Researcher: The target is the helix-hairpin-helix DNA-binding motif class 1 domain-containing protein from an unclassified candidate division Zixibacteria bacterium.
Target sequence: MSNSQNENRSQDPEFRTSSIHQNPRKKKIDLNSASASELQLLPQIGPALSQRIIDYRKTKGKFQKIEDLMKVSGIGPKTFEKIKDLIIVK
Starting binder, a nanobody, numbered straight along the chain: QVQLVETGGGSVQAGDSLTLSCAASERISDRYTVGWYRQVPGKEREPVAALYLFVEFTNYADSVEGRFTISRDNAKNTMYLRMSSLKPEDTAVYYCAAERRGGGGRRPLYWGQGTQVTVSS

A model of the two together, with the target as the first chain:
Amino acid sequence: MSNSQNENRSQDPEFRTSSIHQNPRKKKIDLNSASASELQLLPQIGPALSQRIIDYRKTKGKFQKIEDLMKVSGIGPKTFEKIKDLIIVK
Amino acid sequence: QVQLVETGGGSVQAGDSLTLSCAASERISDRYTVGWYRQVPGKEREPVAALYLFVEFTNYADSVEGRFTISRDNAKNTMYLRMSSLKPEDTAVYYCAAERRGGGGRRPLYWGQGTQVTVSS
Repeated sequence: MSNSQNENRSQDPEFRTSSIHQNPRKKKIDLNSASASELQLLPQIGPALSQRIIDYRKTKGKFQKIEDLMKVSGIGPKTFEKIKDLIIVK
Repeated sequence: QVQLVETGGGSVQAGDSLTLSCAASERISDRYTVGWYRQVPGKEREPVAALYLFVEFTNYADSVEGRFTISRDNAKNTMYLRMSSLKPEDTAVYYCAAERRGGGGRRPLYWGQGTQVTVSS
């Protein structure tokens, strides 16, 4: 059974991040260059939130620091804490 | 169409460890999130663990945090769930799943047929 989810919000299950892993991270996603499709590779970021991130950087200019992501409607501290180590600002 | 097959289930005692395997019929791109779910009869499937392949991020349900580990062997198209310190509450049918991310409105979700894990006290 294949279900389309809400286009406005990701429905990822609620998880708690475990202790830090020793392996180096393969890739981080740059908030200033990523496409909407690439942003959706992040946990908690669905089609609607990815488009809001794109719209934010077009209207407010480039993100200056990763914490600026929380200025995007629908992205709060819980989501930011989950993804902060997966994103970068260049 | 991706086919997923779980193996490694069985009956164990509380405190034991068990590793489940999930073999995919073809290579799964890093645009997928893969994961494990479990279901007790009469209840809805619940998420256990997820691996976001592109960013290599793992997530776990609170009830299994610190006891279960999801991993992948890319060379064999196989995902694993290593379960340690098993409790009777972990008794369930375990399913692996794969979901393609970033496709806009439609996101295919593939499921295995499940493997039974039974933990006796």
The poses and the changes in binding discussed here are a computational model's predictions; none of them has been observed in an experiment.
Step 1 is G102H, in CDR3. What does swapping glycine for histidine do?

Modeller: G102H is predicted to destabilize the complex, so the starting design stays the running best. In that design, G102 forms a hydrogen bond through its own backbone to target S37. With histidine, the pose shifts and that bond is gone; the new ring merely rests against S37. A likely reason is that glycine has no side chain to accommodate, while histidine brings a bulky one to a spot where the backbone was doing the work.

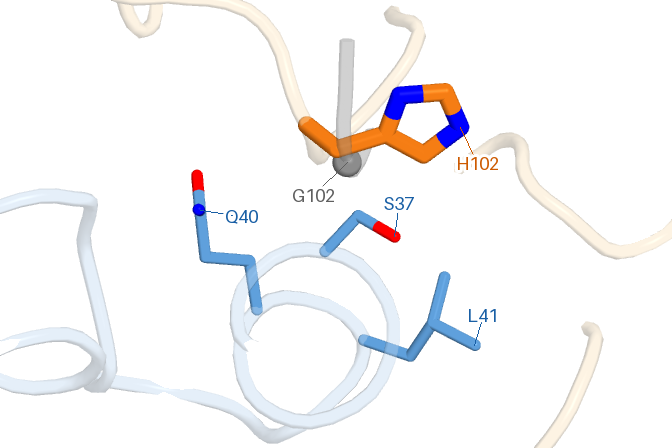
Close-up of G102H, with the old side chain in gray, the new one in orange and target residues S37, Q40 and L41 in blue. Only one of the repeated predictions is pictured each time, with dashes for its possible hydrogen bonds; the text follows the consensus of the predictions, so the two can differ.

Researcher: Step 2 tries leucine at the same place and adds a second CDR3 mutation: G102L/R107Q. Does the pair do any better against the starting design?

Modeller: No, predicted binding is reduced, and the starting design is kept. L102 loses the backbone hydrogen bond to target S37 and only grazes S37 and Q40. There are gains elsewhere: Q107 hydrogen-bonds to target Q40, binder Y52 reaches target L42, and R101 packs against target Q40. In the model these don't make up the difference. Losing the S37 bond may be the cost, but with two mutations made together, the blame can't yet be assigned.

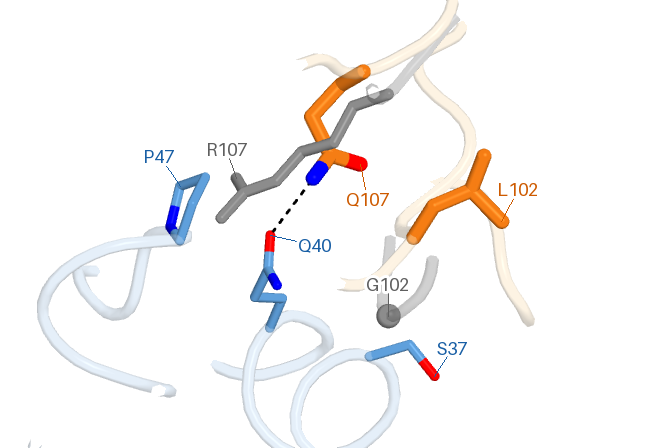
Close-up of G102L/R107Q, with target residues S37, Q40 and P47.

Researcher: Step 3 is T58R/G104P. It puts a long, positively charged side chain at the end of CDR2 and a rigid proline in the CDR3 glycine run. What happens?

Modeller: The pair is predicted to stabilize the complex, and it becomes the running best. The contacts don't explain why. T58 had only a light touch on target H21, and G104 on target Q40 and P47; afterwards neither R58 nor P104 holds any lasting contact with the target. The pose shifts a little. Proline does restrict a backbone, so a steadier CDR3 is conceivable, but nothing here separates one mutation from the other.

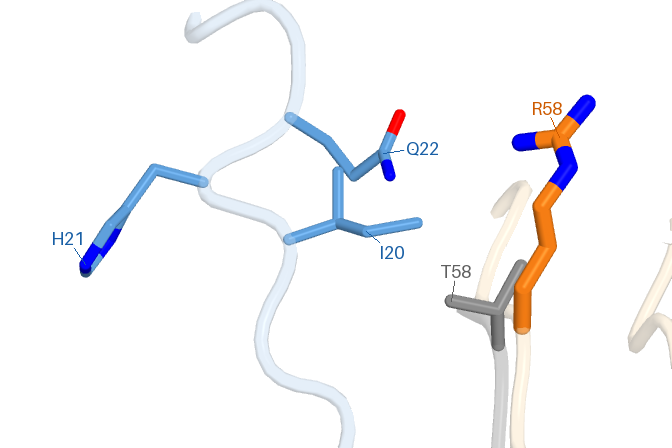
Close-up of T58R, with target residues I20, H21 and Q22.

Researcher: So R58 and P104 are carried forward. Step 4 is F54L in CDR2, one hydrophobic residue for another. Is that a mild change?

Modeller: Not in the prediction: F54L strongly destabilizes the modelled complex, and the running best stands. There, F54 packs against target K27, I29 and L41. For the leucine variant the model can't settle on a reliable pose, so there are no new contacts to compare. Leucine is still greasy, but it is smaller and lacks the aromatic ring, which may leave this patch poorly filled.

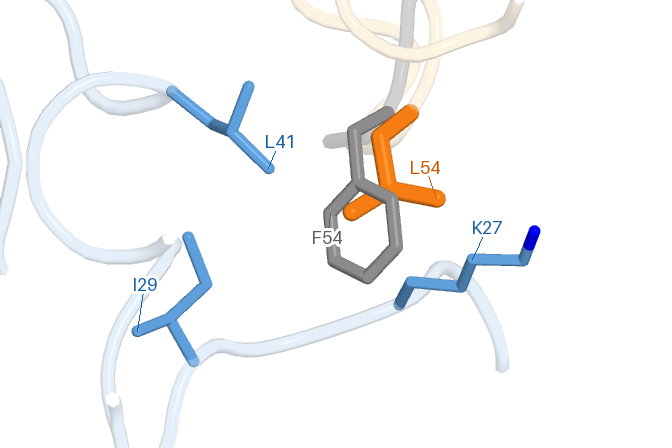
Close-up of F54L, with target residues K27, I29 and L41.

Researcher: Step 5 keeps F54L and adds a CDR3 mutation, giving F54L/R101I. How does the double mutant compare with the running best?

Modeller: Predicted binding is again sharply reduced, and the running best is unchanged. Before the mutations, F54 covers target K27, I29 and L41, while the side chain of R101 hydrogen-bonds to the backbone of target Q40 and L42. Once more the model offers no trustworthy pose. F54L alone already gives a large loss, so this pair says little about what R101I contributes.

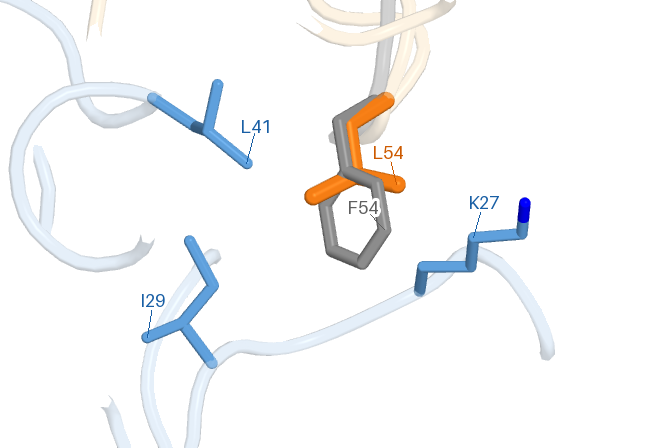
Close-up of F54L, with target residues K27, I29 and L41.

Researcher: Step 6 pairs F54L with a mutation that keeps an aromatic ring and adds a hydroxyl: F54L/F57Y. Both are in CDR2. What is the outcome?

Modeller: A large predicted loss, so nothing is carried forward. This time there is a pose to inspect. L54 still lies against target K27, I29 and L41, and Y57 still packs on target P43 and L86, as F57 did. The pose shifts, though, and binder D30 loses its salt bridge with target K27. Touching the same residues is evidently not enough; leucine may simply fill the space less well than phenylalanine.

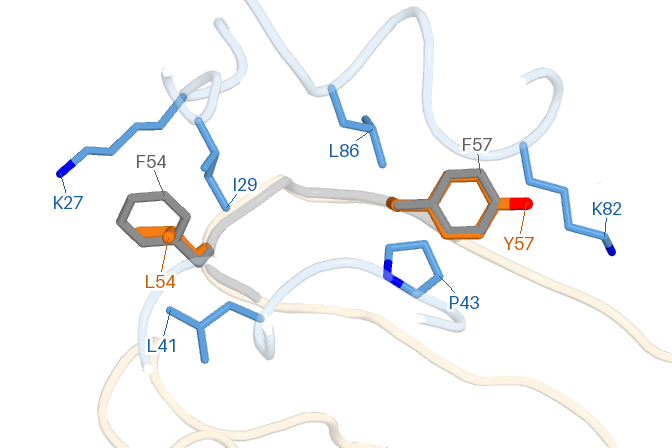
Close-up of F54L/F57Y, with target residues K27, I29, L41, P43, K82 and L86.

Researcher: Step 7 takes the side chain at 54 away altogether and shortens a neighbour: F54G/N59S. And this one?

Modeller: It is predicted to destabilize the complex badly, and the running best stays. F54 had its packing on target K27, I29 and L41, whereas N59 made only a slight contact with target K82. The variant has no pose worth reading. Glycine leaves nothing to cover the hydrophobic patch, which fits the result, although N59S was changed at the same time and its share is unknown.

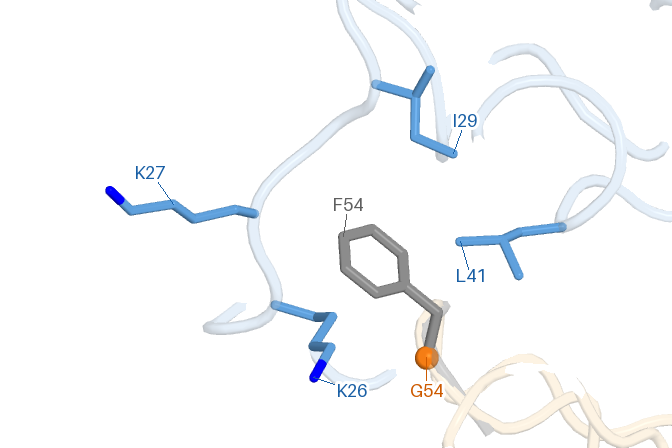
Close-up of F54G, with target residues K26, K27, I29 and L41.

Researcher: Step 8 leaves 54 alone and replaces two arginines, one in CDR1 and one in CDR3: R31F/R101I. Can hydrophobic side chains stand in for them?

Modeller: Not as a pair: predicted binding is greatly reduced, and both arginines remain. In the running best, R31 forms a salt bridge with target E38 and packs on target L41, while R101 hydrogen-bonds through its side chain to the backbone of target Q40 and L42. The double mutant gives no dependable pose. Phenylalanine can't pair with the negative charge of E38, which may matter, but this step alone doesn't show which replacement does the harm.

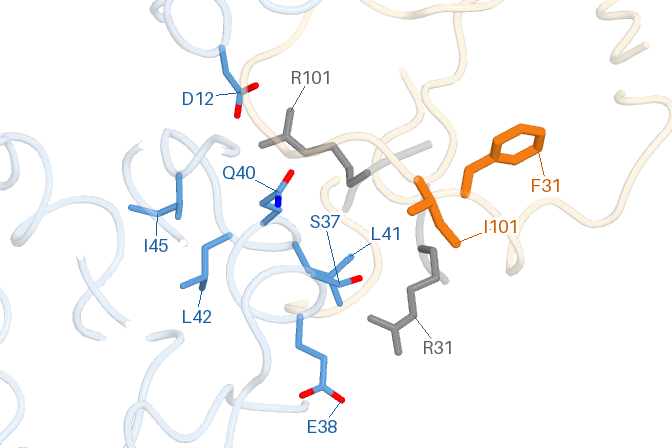
Close-up of R31F/R101I, with target residues D12, S37, E38, Q40, L41, L42 and I45.

Researcher: Step 9 returns to G102L, now by itself and on the running best. Does it behave differently without R107Q?

Modeller: It is still predicted to destabilize the complex, so G102 is kept. The backbone hydrogen bond to target S37 disappears again, the pose shifts, and L102 makes only marginal contact with target S37 and Q40. Leucine at 102 is therefore enough to cause a loss without R107Q. Histidine and leucine differ in polarity but both add bulk, so bulk is the simpler inference.

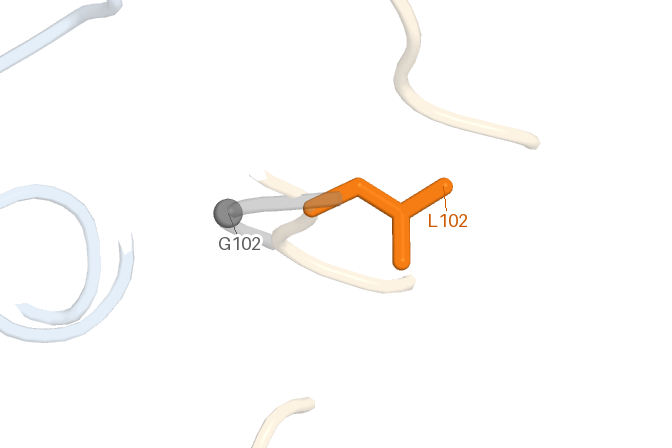
Close-up of G102L, with no target residue near enough to be drawn.

Researcher: Step 10 likewise isolates R101I. What does the CDR3 arginine contribute when nothing else changes?

Modeller: Predicted binding is essentially unchanged, and with no gain the mutation isn't carried forward. R101 gives up its side-chain hydrogen bonds to the backbone of target Q40 and L42; I101 packs on target L41 instead, in a slightly shifted pose. Hydrophobic packing may compensate for the lost polar contacts. That also turns attention to R31F in step 8, either alone or in combination with R101I.

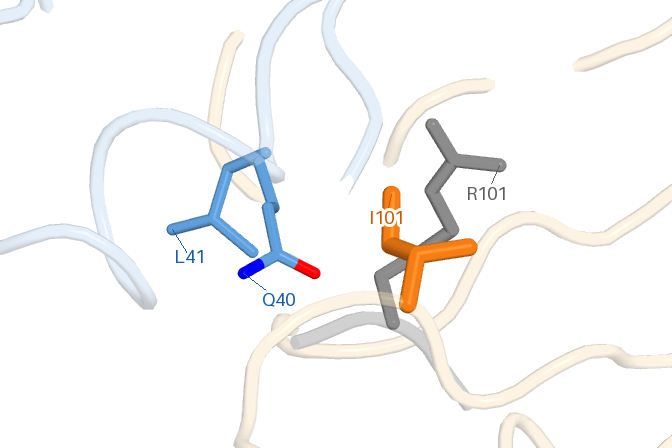
Close-up of R101I, with target residues Q40 and L41.

Researcher: Step 11 is L53I in CDR2, a change of shape with almost no change in size or polarity. Does it register?

Modeller: Yes, L53I is predicted to stabilize the complex, and it joins T58R/G104P in the running best. Neither L53 nor I53 has a lasting contact with the target, so the interface offers no direct explanation. The pose moves slightly. An indirect effect on the CDR2 loop is possible, but the contacts don't demonstrate one.

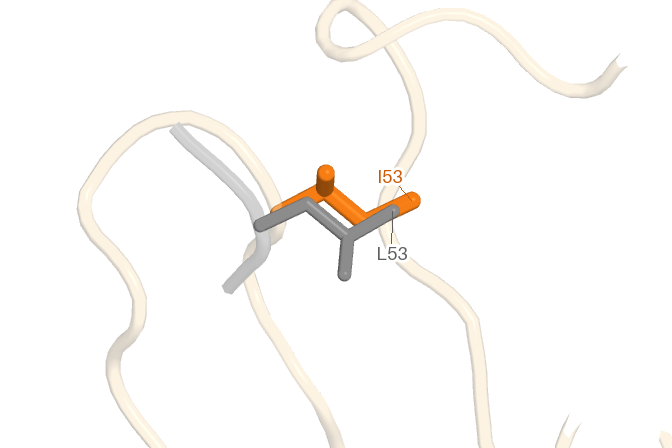
Close-up of L53I, with no target residue near enough to be drawn.

Researcher: Step 12 moves one hydroxyl off a CDR1 ring and puts one on a CDR2 ring: Y32F/F57Y. Where does that leave binding?

Modeller: About where it was; predicted binding is unchanged, and the running best stays. Position 32 has no steady target contact with either residue. Y57 packs on target P43 and L86 just as F57 did, consistent with the aromatic ring being the useful part. The shifted pose also gains packing of binder E56 on target K26 and a salt bridge from binder D62 to target R16, yet the prediction shows no net benefit.

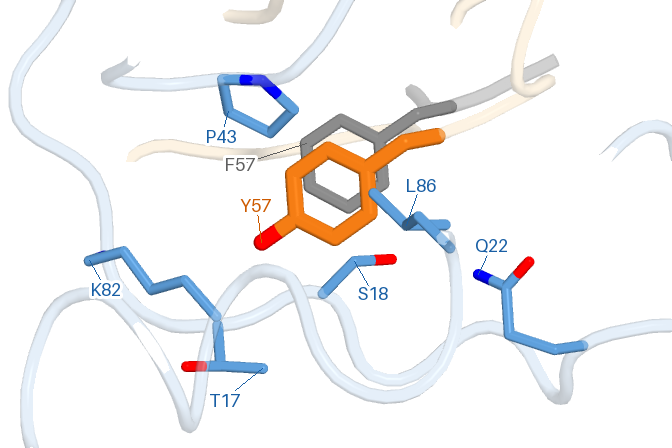
Close-up of F57Y, with target residues T17, S18, Q22, P43, K82 and L86.

Researcher: Step 13 repeats F54L/F57Y, now with I53 in the background. Does the new neighbour rescue it?

Modeller: No, the complex is again predicted to be strongly destabilized. L54 keeps contact with target K27, I29 and L41, and Y57 with target P43 and L86, in a shifted pose. Since F57Y is tolerated alongside Y32F, suspicion falls on F54L, whose smaller side chain may pack less fully.

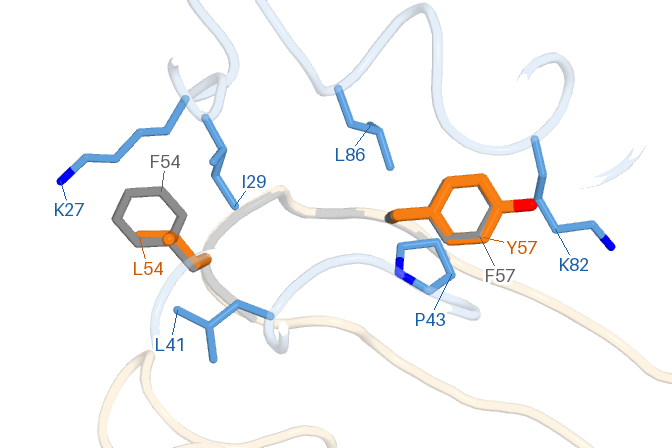
Close-up of F54L/F57Y, with target residues K27, I29, L41, P43, K82 and L86.

Researcher: Step 14 combines F54L with a ring at the CDR1 arginine: R31H/F54L. What does the model give?

Modeller: A large predicted loss, with the running best retained. The binder settles into a different pose. H31 still packs on target L41, as R31 did, but L54 now reaches only target K27 and L41, having lost I29. Less hydrophobic cover at 54 is a reasonable explanation; the effect of R31H can't be separated out.

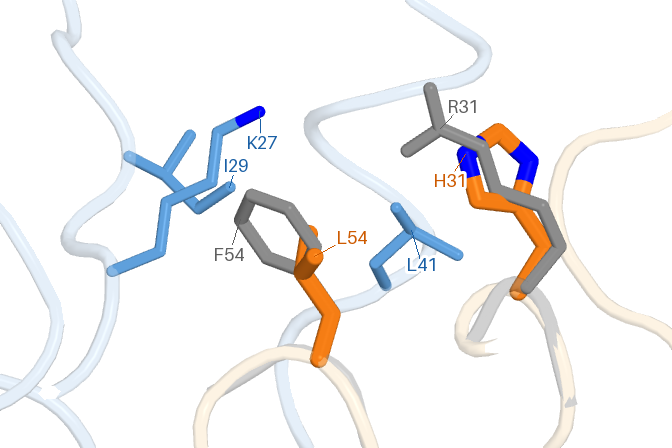
Close-up of R31H/F54L, with target residues K27, I29 and L41.

Researcher: Step 15 is F54L alone, on the running best with I53. Is the single mutation still costly?

Modeller: Very: predicted binding falls sharply, and F54 stays. L54 touches the same target residues, K27, I29 and L41, and binder E56 even gains packing on target K26. So the list of contacts looks intact while the prediction is much poorer. The missing aromatic bulk remains the likeliest reason.

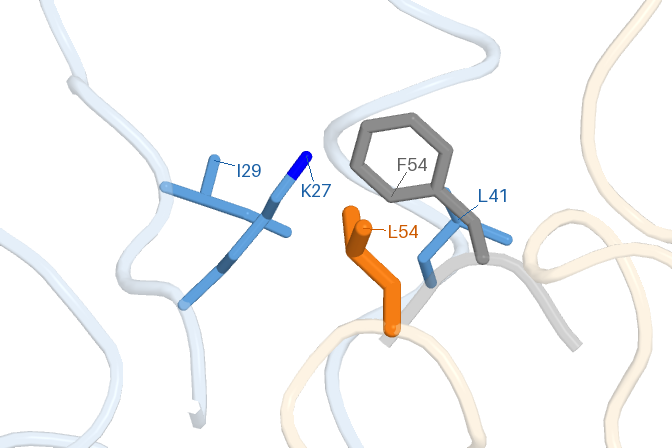
Close-up of F54L, with target residues K27, I29 and L41.

Researcher: Step 16 is Y52G, which removes another CDR2 ring. How does it fare?

Modeller: It is predicted to destabilize the complex severely, and Y52 is kept. In the running best, Y52 packs on target L42 and P43. The glycine variant yields no pose the model can stand behind. Glycine has no side chain to cover those two hydrophobic residues, which plausibly accounts for the loss.

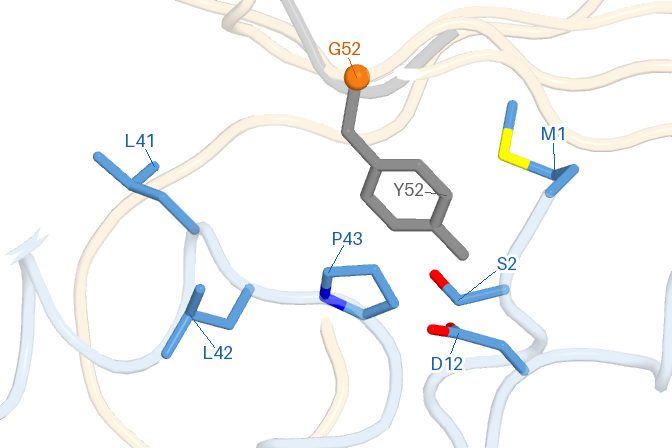
Close-up of Y52G, with target residues M1, S2, D12, L41, L42 and P43.

Researcher: That completes the steps. Which design is the overall best?

Modeller: The starting design with T58R/G104P and L53I, predicted to bind better than the start and with a confidently modelled interface.
Final binder sequence: QVQLVETGGGSVQAGDSLTLSCAASERISDRYTVGWYRQVPGKEREPVAALYIFVEFRNYADSVEGRFTISRDNAKNTMYLRMSSLKPEDTAVYYCAAERRGGPGRRPLYWGQGTQVTVSS

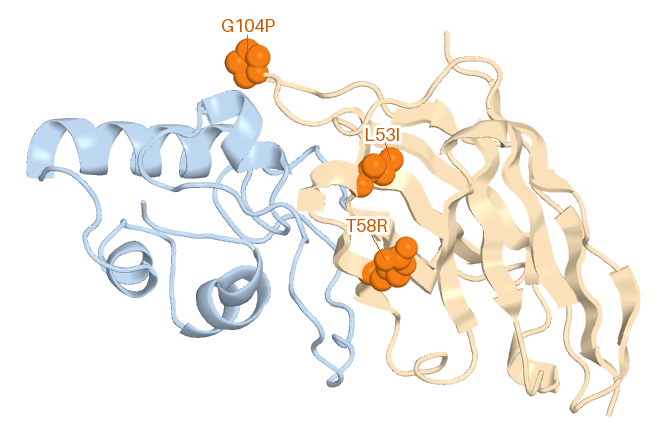
The whole final complex, with the target in pale blue, the binder in pale orange and the side chains that differ from the start as orange spheres.

Researcher: What, then, does this target want from a binder?

Modeller: The predictions favor an aromatic CDR2 surface over the target's hydrophobic patch. Position 54 needs phenylalanine against K27, I29 and L41: leucine is costly even alone, and glycine fails alongside N59S. Y52 covers L42 and P43, and glycine there is a poor choice. Position 57 wants a ring on P43 and L86; tyrosine seems acceptable, though it was only tried in pairs. V55 adds packing on I29 and L86 but was never varied.

Researcher: And outside CDR2?

Modeller: Keep 102 as glycine, whose backbone bonds to S37; both larger residues tried there reduce predicted binding. Position 101 is more forgiving, accepting arginine or isoleucine. R31 packs on L41 and D30 forms a salt bridge with K27, so keeping both is prudent, but R31 was changed only in pairs and D30 not at all. Finally, L53I and the T58R/G104P pair show that predicted gains can come from residues without steady target contact, for reasons the interface doesn't reveal. What to avoid is clearer: shrinking the rings at 52 and 54, or adding bulk at 102.